# Editing a minibinder against Cytoplasmic protein

The target is Cytoplasmic protein: MNDKHAWTTHALFNALSRSTLVVSNQASIELEEGIHATLHLTLHSMGDLPVFITAEGEQVLVESLLWPQAMVKDVAAFNDEVLATHKVFPLSTISLDTLANGERYYTMFGALSAFSSLDDVLFEIELLADNVIKAADAYSTFISEGV

The starting binder is: SFLLFVYDLFSRLRKGEVDIDEMVEESIEKKGEDVSEEEIEKLKKDLSFIYNNKDNITAYEMLLYLMYVLLAFFLGKEEYSEIADEIYERIIKR

Modelled complex:
Amino acid sequence: MNDKHAWTTHALFNALSRSTLVVSNQASIELEEGIHATLHLTLHSMGDLPVFITAEGEQVLVESLLWPQAMVKDVAAFNDEVLATHKVFPLSTISLDTLANGERYYTMFGALSAFSSLDDVLFEIELLADNVIKAADAYSTFISEGV
Amino acid sequence: SFLLFVYDLFSRLRKGEVDIDEMVEESIEKKGEDVSEEEIEKLKKDLSFIYNNKDNITAYEMLLYLMYVLLAFFLGKEEYSEIADEIYERIIKR
């Protein structure tokens, strides 16, 4: 444990790439360079579920995208339900992001200390993936599925 | 569900193991109602565009763009097609 050094996205990429999750091919990982480097993790054992990881400052974010808000039937009722119930998803939070044009979409994420162990990050990845699938089921009555 | 369908198409588009006509057919079947030839051609064009530009955008941007393309198709509303186009313009203009 490197308890004096905060994760960077590049350090996490190297550490996760050597983890059993990736080495065993349960997941694959891509580092996407840029001003804000981001990890894209594909969880092969979970139907290729996409997970995005960034490390900035004191925080590691582990995140999946859920739905555009426009897919939600009754937005006020859904938001109230989420705020009342999201704690049933351990170590995951549901949030609302806004595009430059004002459109909104939901994400599910976990926030860890940048000083967390690799095992903590791996556990968060596992929990987030499970929680995304559970949330898709738990809130399904709020989501438009087409005709 | 919509979410799992989006994730499946996203994965296939990223891997490059694509048959755009098959993806369009699957989308029509999932929508479960009649769609116009114009709607079909729009979806085909949008999915092809996502695939052809996947190396020019981040995975996050690609997934977000795909979500709005499919949202527009499933809801049949021009305003969401315009939102998908706005996402594309932000990506290209950068």

All structures and binding changes here come from a computational model that judges predicted interfaces; none is measured.

## The target's strands around H40 and F52

Q: What does F10->L + R14->H + I87->F do to the starting binder?

A: Predicted binding is far weaker, so the start remains the incumbent, the design that receives the next edits. Originally, F10 rests on target H40 and P50, R14 forms salt bridges with target E30 and E32, and I87 meets target L99. The variant cannot be placed reliably, leaving the cause unclear.

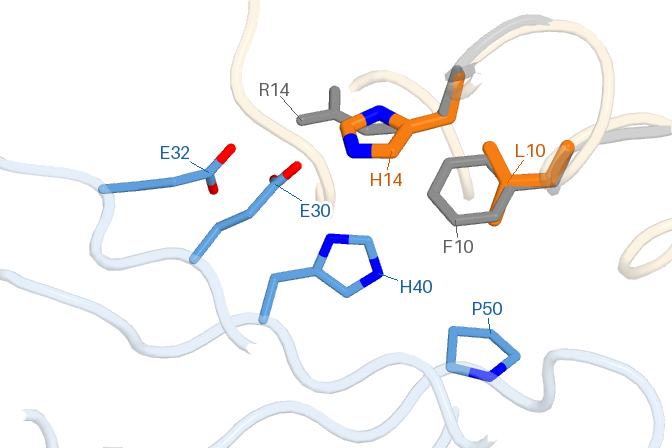
R14->H and F10->L are overlaid on the earlier pose, with old side chains gray, new ones orange, and target E30, E32, H40 and P50 blue. Here and below, any dashes link polar atoms that lie close in one sampled model; the description keeps to bonds found in a majority of the models.

Q: How does D21->E + Y60->R + L71->A fare?

A: Predicted affinity rises, and this becomes the incumbent. R60 keeps the tyrosine's contacts with target F52 and L65 and its hydrogen bond to Y105, while adding salt bridges to target E63 and D97. That charge pairing plausibly drives the gain, though it is not tested alone. A71 retains only target M71, giving up P68 and A70, and binder position 21 makes no lasting contact.

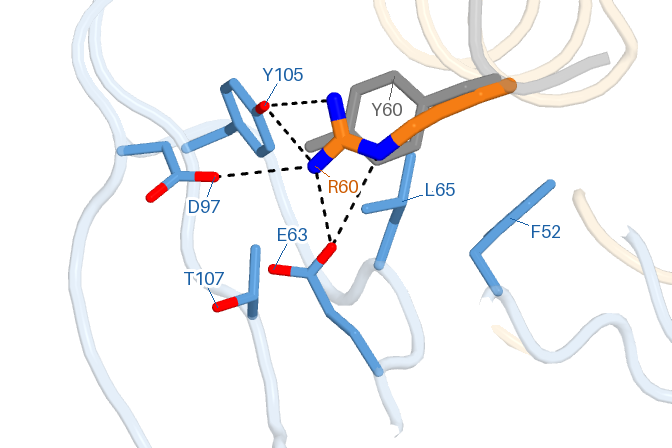
Y60->R appears among target F52, E63, L65, D97 and Y105.

Q: What about F2->V + K31->Q + A59->E?

A: It is expected to hurt and is dropped. E59 brings negative charge beside target E30 and E32, suggesting repulsion. V2 loses target P68 and the backbone hydrogen bond to E145, while binder Q31 stays peripheral.

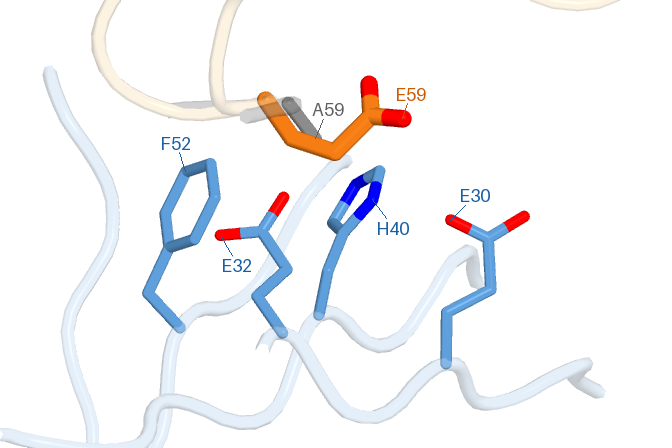
A59->E is shown with target E30, E32, H40 and F52.

## The target's nonpolar patch around L65

Q: What follows from M67->K + L75->F + Y80->K?

A: The design is much less likely to bind, by the model, and is discarded. In the incumbent, M67 lies against target L65, W67 and P68, while binder L75 and Y80 cover target A70. Burying lysine there could be costly, but no dependable pose shows this.

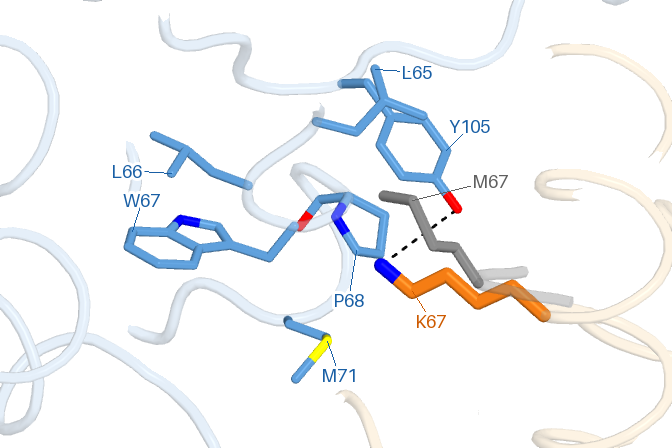
M67->K is drawn with target L65, W67 and P68.

Q: And Y7->R + R60->S + L75->K + E79->K?

A: Predicted affinity falls sharply; the incumbent stays. The variant's placement is uncertain. Serine cannot reproduce R60's salt bridges, and K75 puts charge where leucine touched target A70 and M71, so either may contribute. The replaced Y7 lay on target L49, P50 and V132, whereas binder E79 had no regular partner.

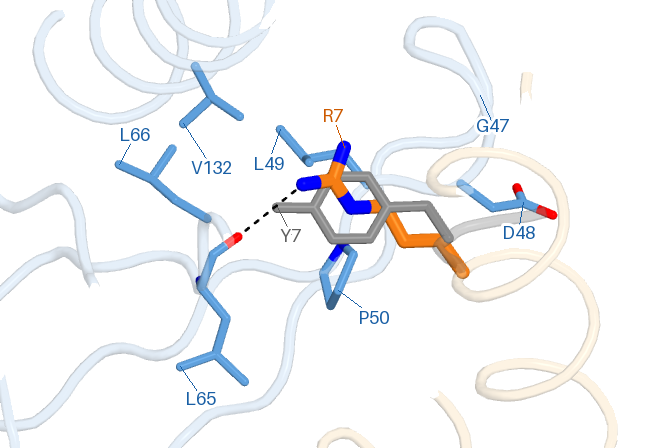
Y7->R appears with target L49, P50, L65 and V132.

Q: What does F2->S + L3->F + L63->M + R94->I do?

A: The result is expected to be a weaker binder and is set aside. S2 loses its hold on target P68, M71 and E145, and binder M63 keeps target L65 but leaves P50 and F52. These losses may outweigh F3's move from target L66 to W67 and A136. Binder position 94 remains unengaged.

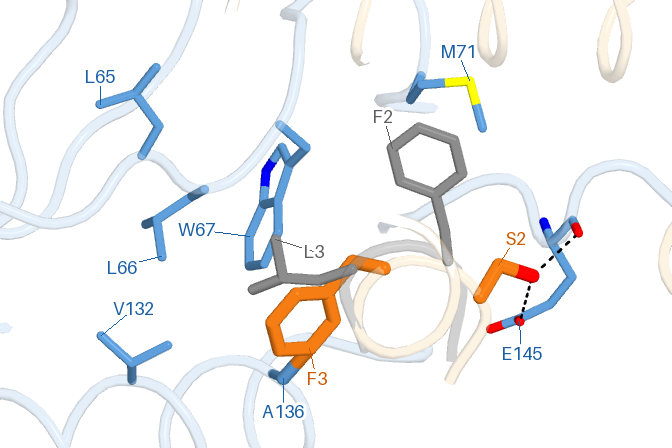
L3->F and F2->S are shown with target L66, W67, M71, A136 and E145.

## The target's acidic edge at E30 and D48

Q: How does L3->K + S11->H + R14->E + R94->I compare?

A: It is expected to hurt greatly and is not kept. E14 turns a salt bridge with target E30 into likely repulsion, and binder K15 loses its pairing with target D48, although H11 preserves serine's hydrogen bond there. K3 also carries charge onto nonpolar target L66, W67 and A136.

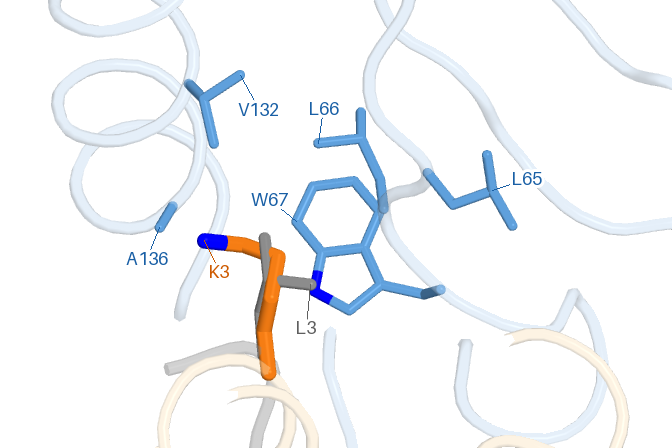
L3->K is drawn beside target L66, W67 and A136.

Q: What happens with R14->L + K31->R + A59->K?

A: Predicted binding is about the same, so the incumbent stands. L14 surrenders the salt bridge to target E30, but binder K59 pairs with target E30 and E32, perhaps compensating. R31 only grazes the target's tail.

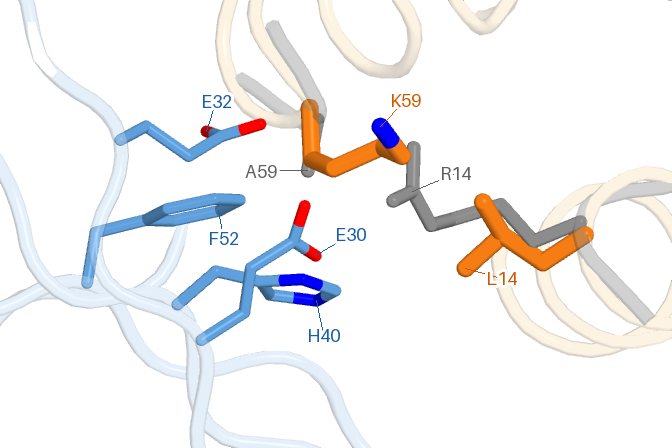
A59->K and R14->L appear with target E30, E32 and H40.

## The target's tail and the region around L99

Q: What is the effect of F2->R + E29->K + E86->K?

A: Predicted affinity hardly moves, and the edits are left behind. R2 loses target P68 and M71 but stays against E145 and hydrogen-bonds to the S144 backbone, possibly an even trade. K29 loses a faint contact with target V147, while binder position 86 still brushes target N101.

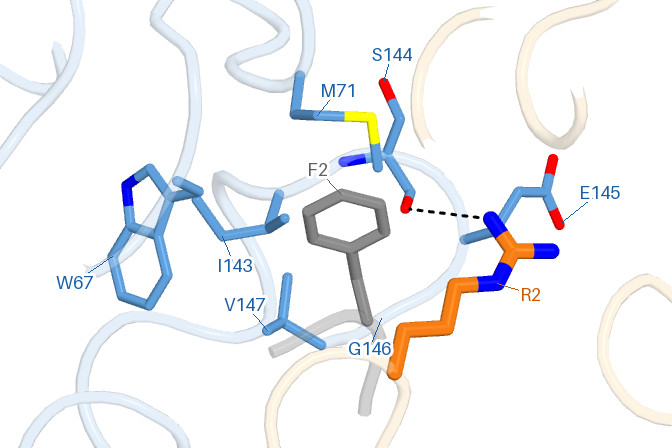
F2->R is shown with target M71, S144 and E145.

Q: Where does K15->Y + L64->E + I87->V lead?

A: Predicted binding is weaker, and the incumbent holds. Y15 exchanges the salt bridge to target D48 for hydrogen bonds to E30 and H40. E64 loses target Y105 and sets a charge against L65 and L99, probably a poor match for leucines. The shorter V87 no longer reaches target L99.

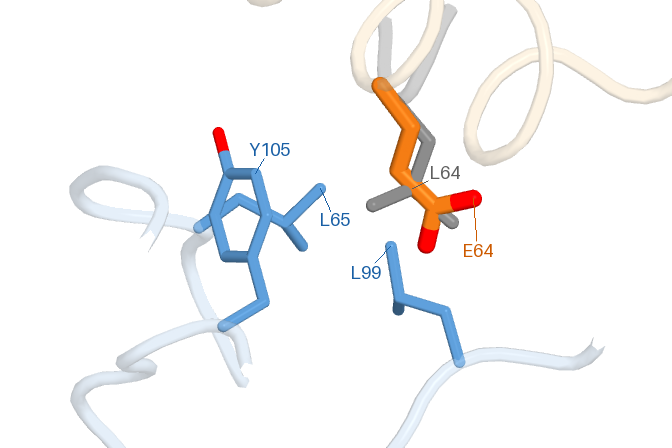
L64->E is drawn with target L65, L99 and Y105.

## The target's surface around L49 and P50

Q: How does Y7->F + T58->P + F74->L + Y80->I turn out?

A: It is expected to help and becomes the incumbent. F7 still sits on target L49, P50 and V132, without tyrosine's hydrogen bond to the L65 backbone. I80 keeps target A70, P58 skims target E32, and L74 sheds marginal contacts. Elsewhere, binder R60, M67 and Y68 gain packing against target Y105, L66 and E103, respectively, while some other contacts lapse. No single edit clearly explains the gain.

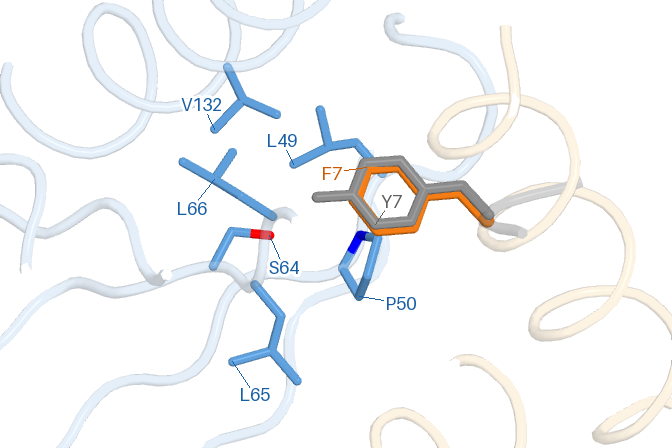
Y7->F appears with target L49, P50, L65 and V132.

Q: What comes of F7->R + S11->E + L75->I?

A: Predicted affinity falls, so the edits are dropped. E11 replaces a hydrogen bond to target D48 with a like charge, and binder K15 loses its salt bridge there, a plausible cause. R7 leaves target V132 for the M46 and G47 backbone, while binder I75 loses target M71 and E145.

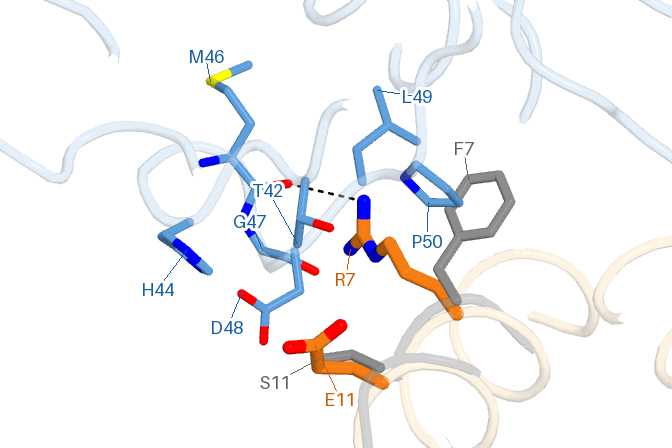
F7->R and S11->E are shown with target M46, G47, D48 and L49.

## Binder helices 4 and 5

Q: What does E33->A + Y68->L + A71->E + L74->I bring?

A: A much weaker binder is predicted, and the incumbent remains. L68 keeps target P68 but loses L99, E103 and the hydrogen bond to the R104 backbone. E71 places charge against nonpolar target M71. Both could matter, whereas binder positions 33 and 74 change only glancing contacts.

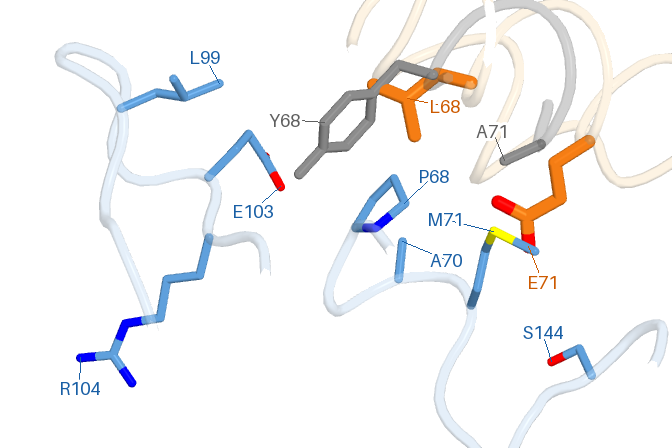
Y68->L and A71->E appear with target P68, M71, L99, E103 and R104.

Q: How about K30->I + K31->H + L74->E + I83->M?

A: By the model, this is less likely to bind, and it is not adopted. Binder positions 30 and 31 lose light contacts with the target's tail, and M83 touches target E103 as isoleucine did. Removing lysines while adding E74 near target E145 may be unfavorable, but the contacts explain little.

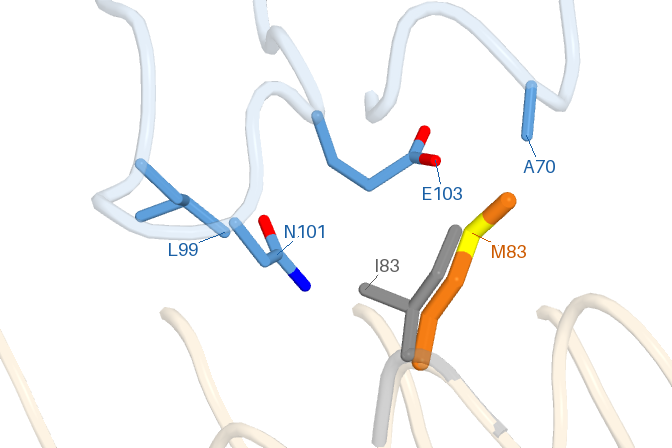
I83->M is drawn with target A70, L99, N101 and E103.

Q: What results from A59->Q + R60->H + L63->D + L74->H?

A: Predicted affinity drops steeply, leaving the incumbent in place. No trustworthy pose emerges. H60 probably forfeits the salt bridges to target E63 and D97, and binder D63 would bury charge against target P50, F52 and L65. The roles of binder Q59 and H74 cannot be separated.

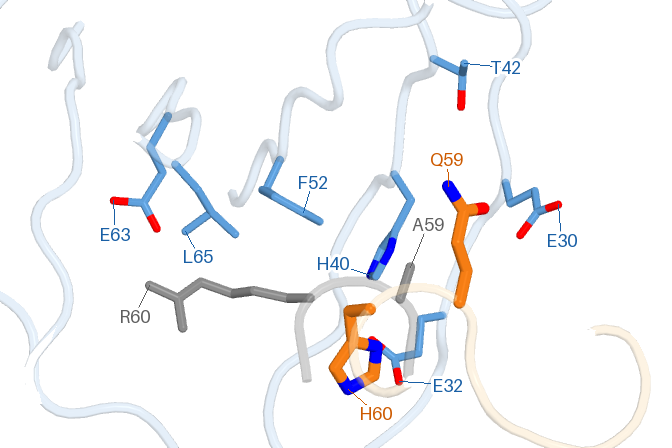
R60->H and A59->Q are shown with target E32, H40, F52, E63 and L65.

## Binder helix 1 and the periphery

Q: How does F7->R + S27->V + K45->S perform?

A: Predicted binding is essentially unchanged, and the incumbent stays. R7 gives up target P50 and V132 but hydrogen-bonds to the M46 and G47 backbone, while the other edits lie off the interface. Arginine thus seems tolerable here, suggesting that its companion edits drove the earlier declines.

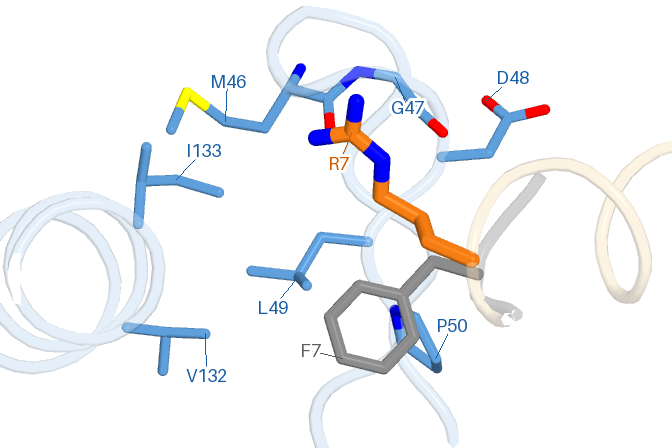
F7->R appears with target M46, G47, L49, P50 and V132.

Q: What happens with E33->K + I40->R + R90->E + K93->N?

A: It is expected neither to help nor to hurt, and is not carried forward. K33 settles against target V147, E90 grazes target A100 and N101, and binder positions 40 and 93 stay clear. Such peripheral sites appear to tolerate changes of charge.

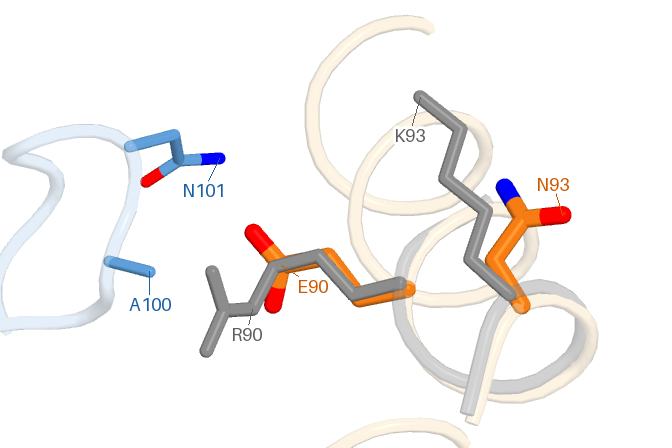
R90->E and K93->N are drawn with target A100 and N101.

## The whole interface

The best design by prediction carries Y7->F + D21->E + T58->P + Y60->R + L71->A + F74->L + Y80->I: SFLLFVFDLFSRLRKGEVDIEEMVEESIEKKGEDVSEEEIEKLKKDLSFIYNNKDNIPAREMLLYLMYVLAAFLLGKEEISEIADEIYERIIKR

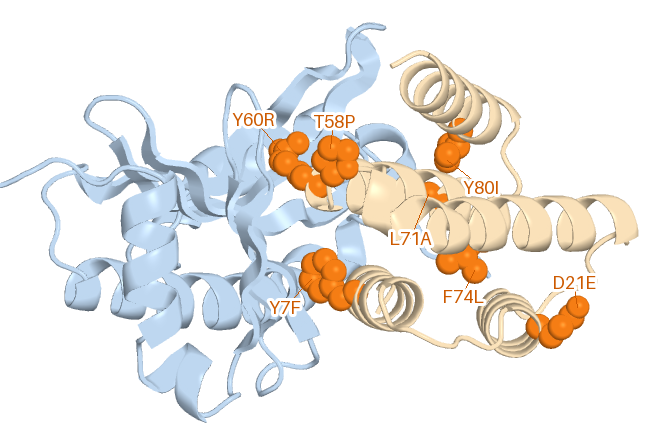
The final complex shows the target in pale blue, the binder in pale orange, and side chains that differ from the start as orange spheres.

The predictions favor a nonpolar center bordered by positive charge, though edits made in groups leave individual roles inferred. On binder helix 4, L63, L64 and M67 supply hydrophobic side chains around target L65. R60 combines packing with salt bridges to target E63 and D97, and Y68 offers a ring and hydroxyl that reach target L99 and the R104 backbone.

On binder helix 1, F2, L3 and F7 cover nonpolar surface, although arginine appears acceptable at 2 or 7, where it finds backbone partners. The target's acidic edge favors a neutral hydrogen-bond donor at binder position 11, lysine at 15, and a positive side chain at 14 or 59. Alanine suffices at binder position 71.

The predictions disfavor acids at binder positions 11, 14 and 59, charges at 63, 64, 67 and 71, and smaller side chains at 2, 60 and 68.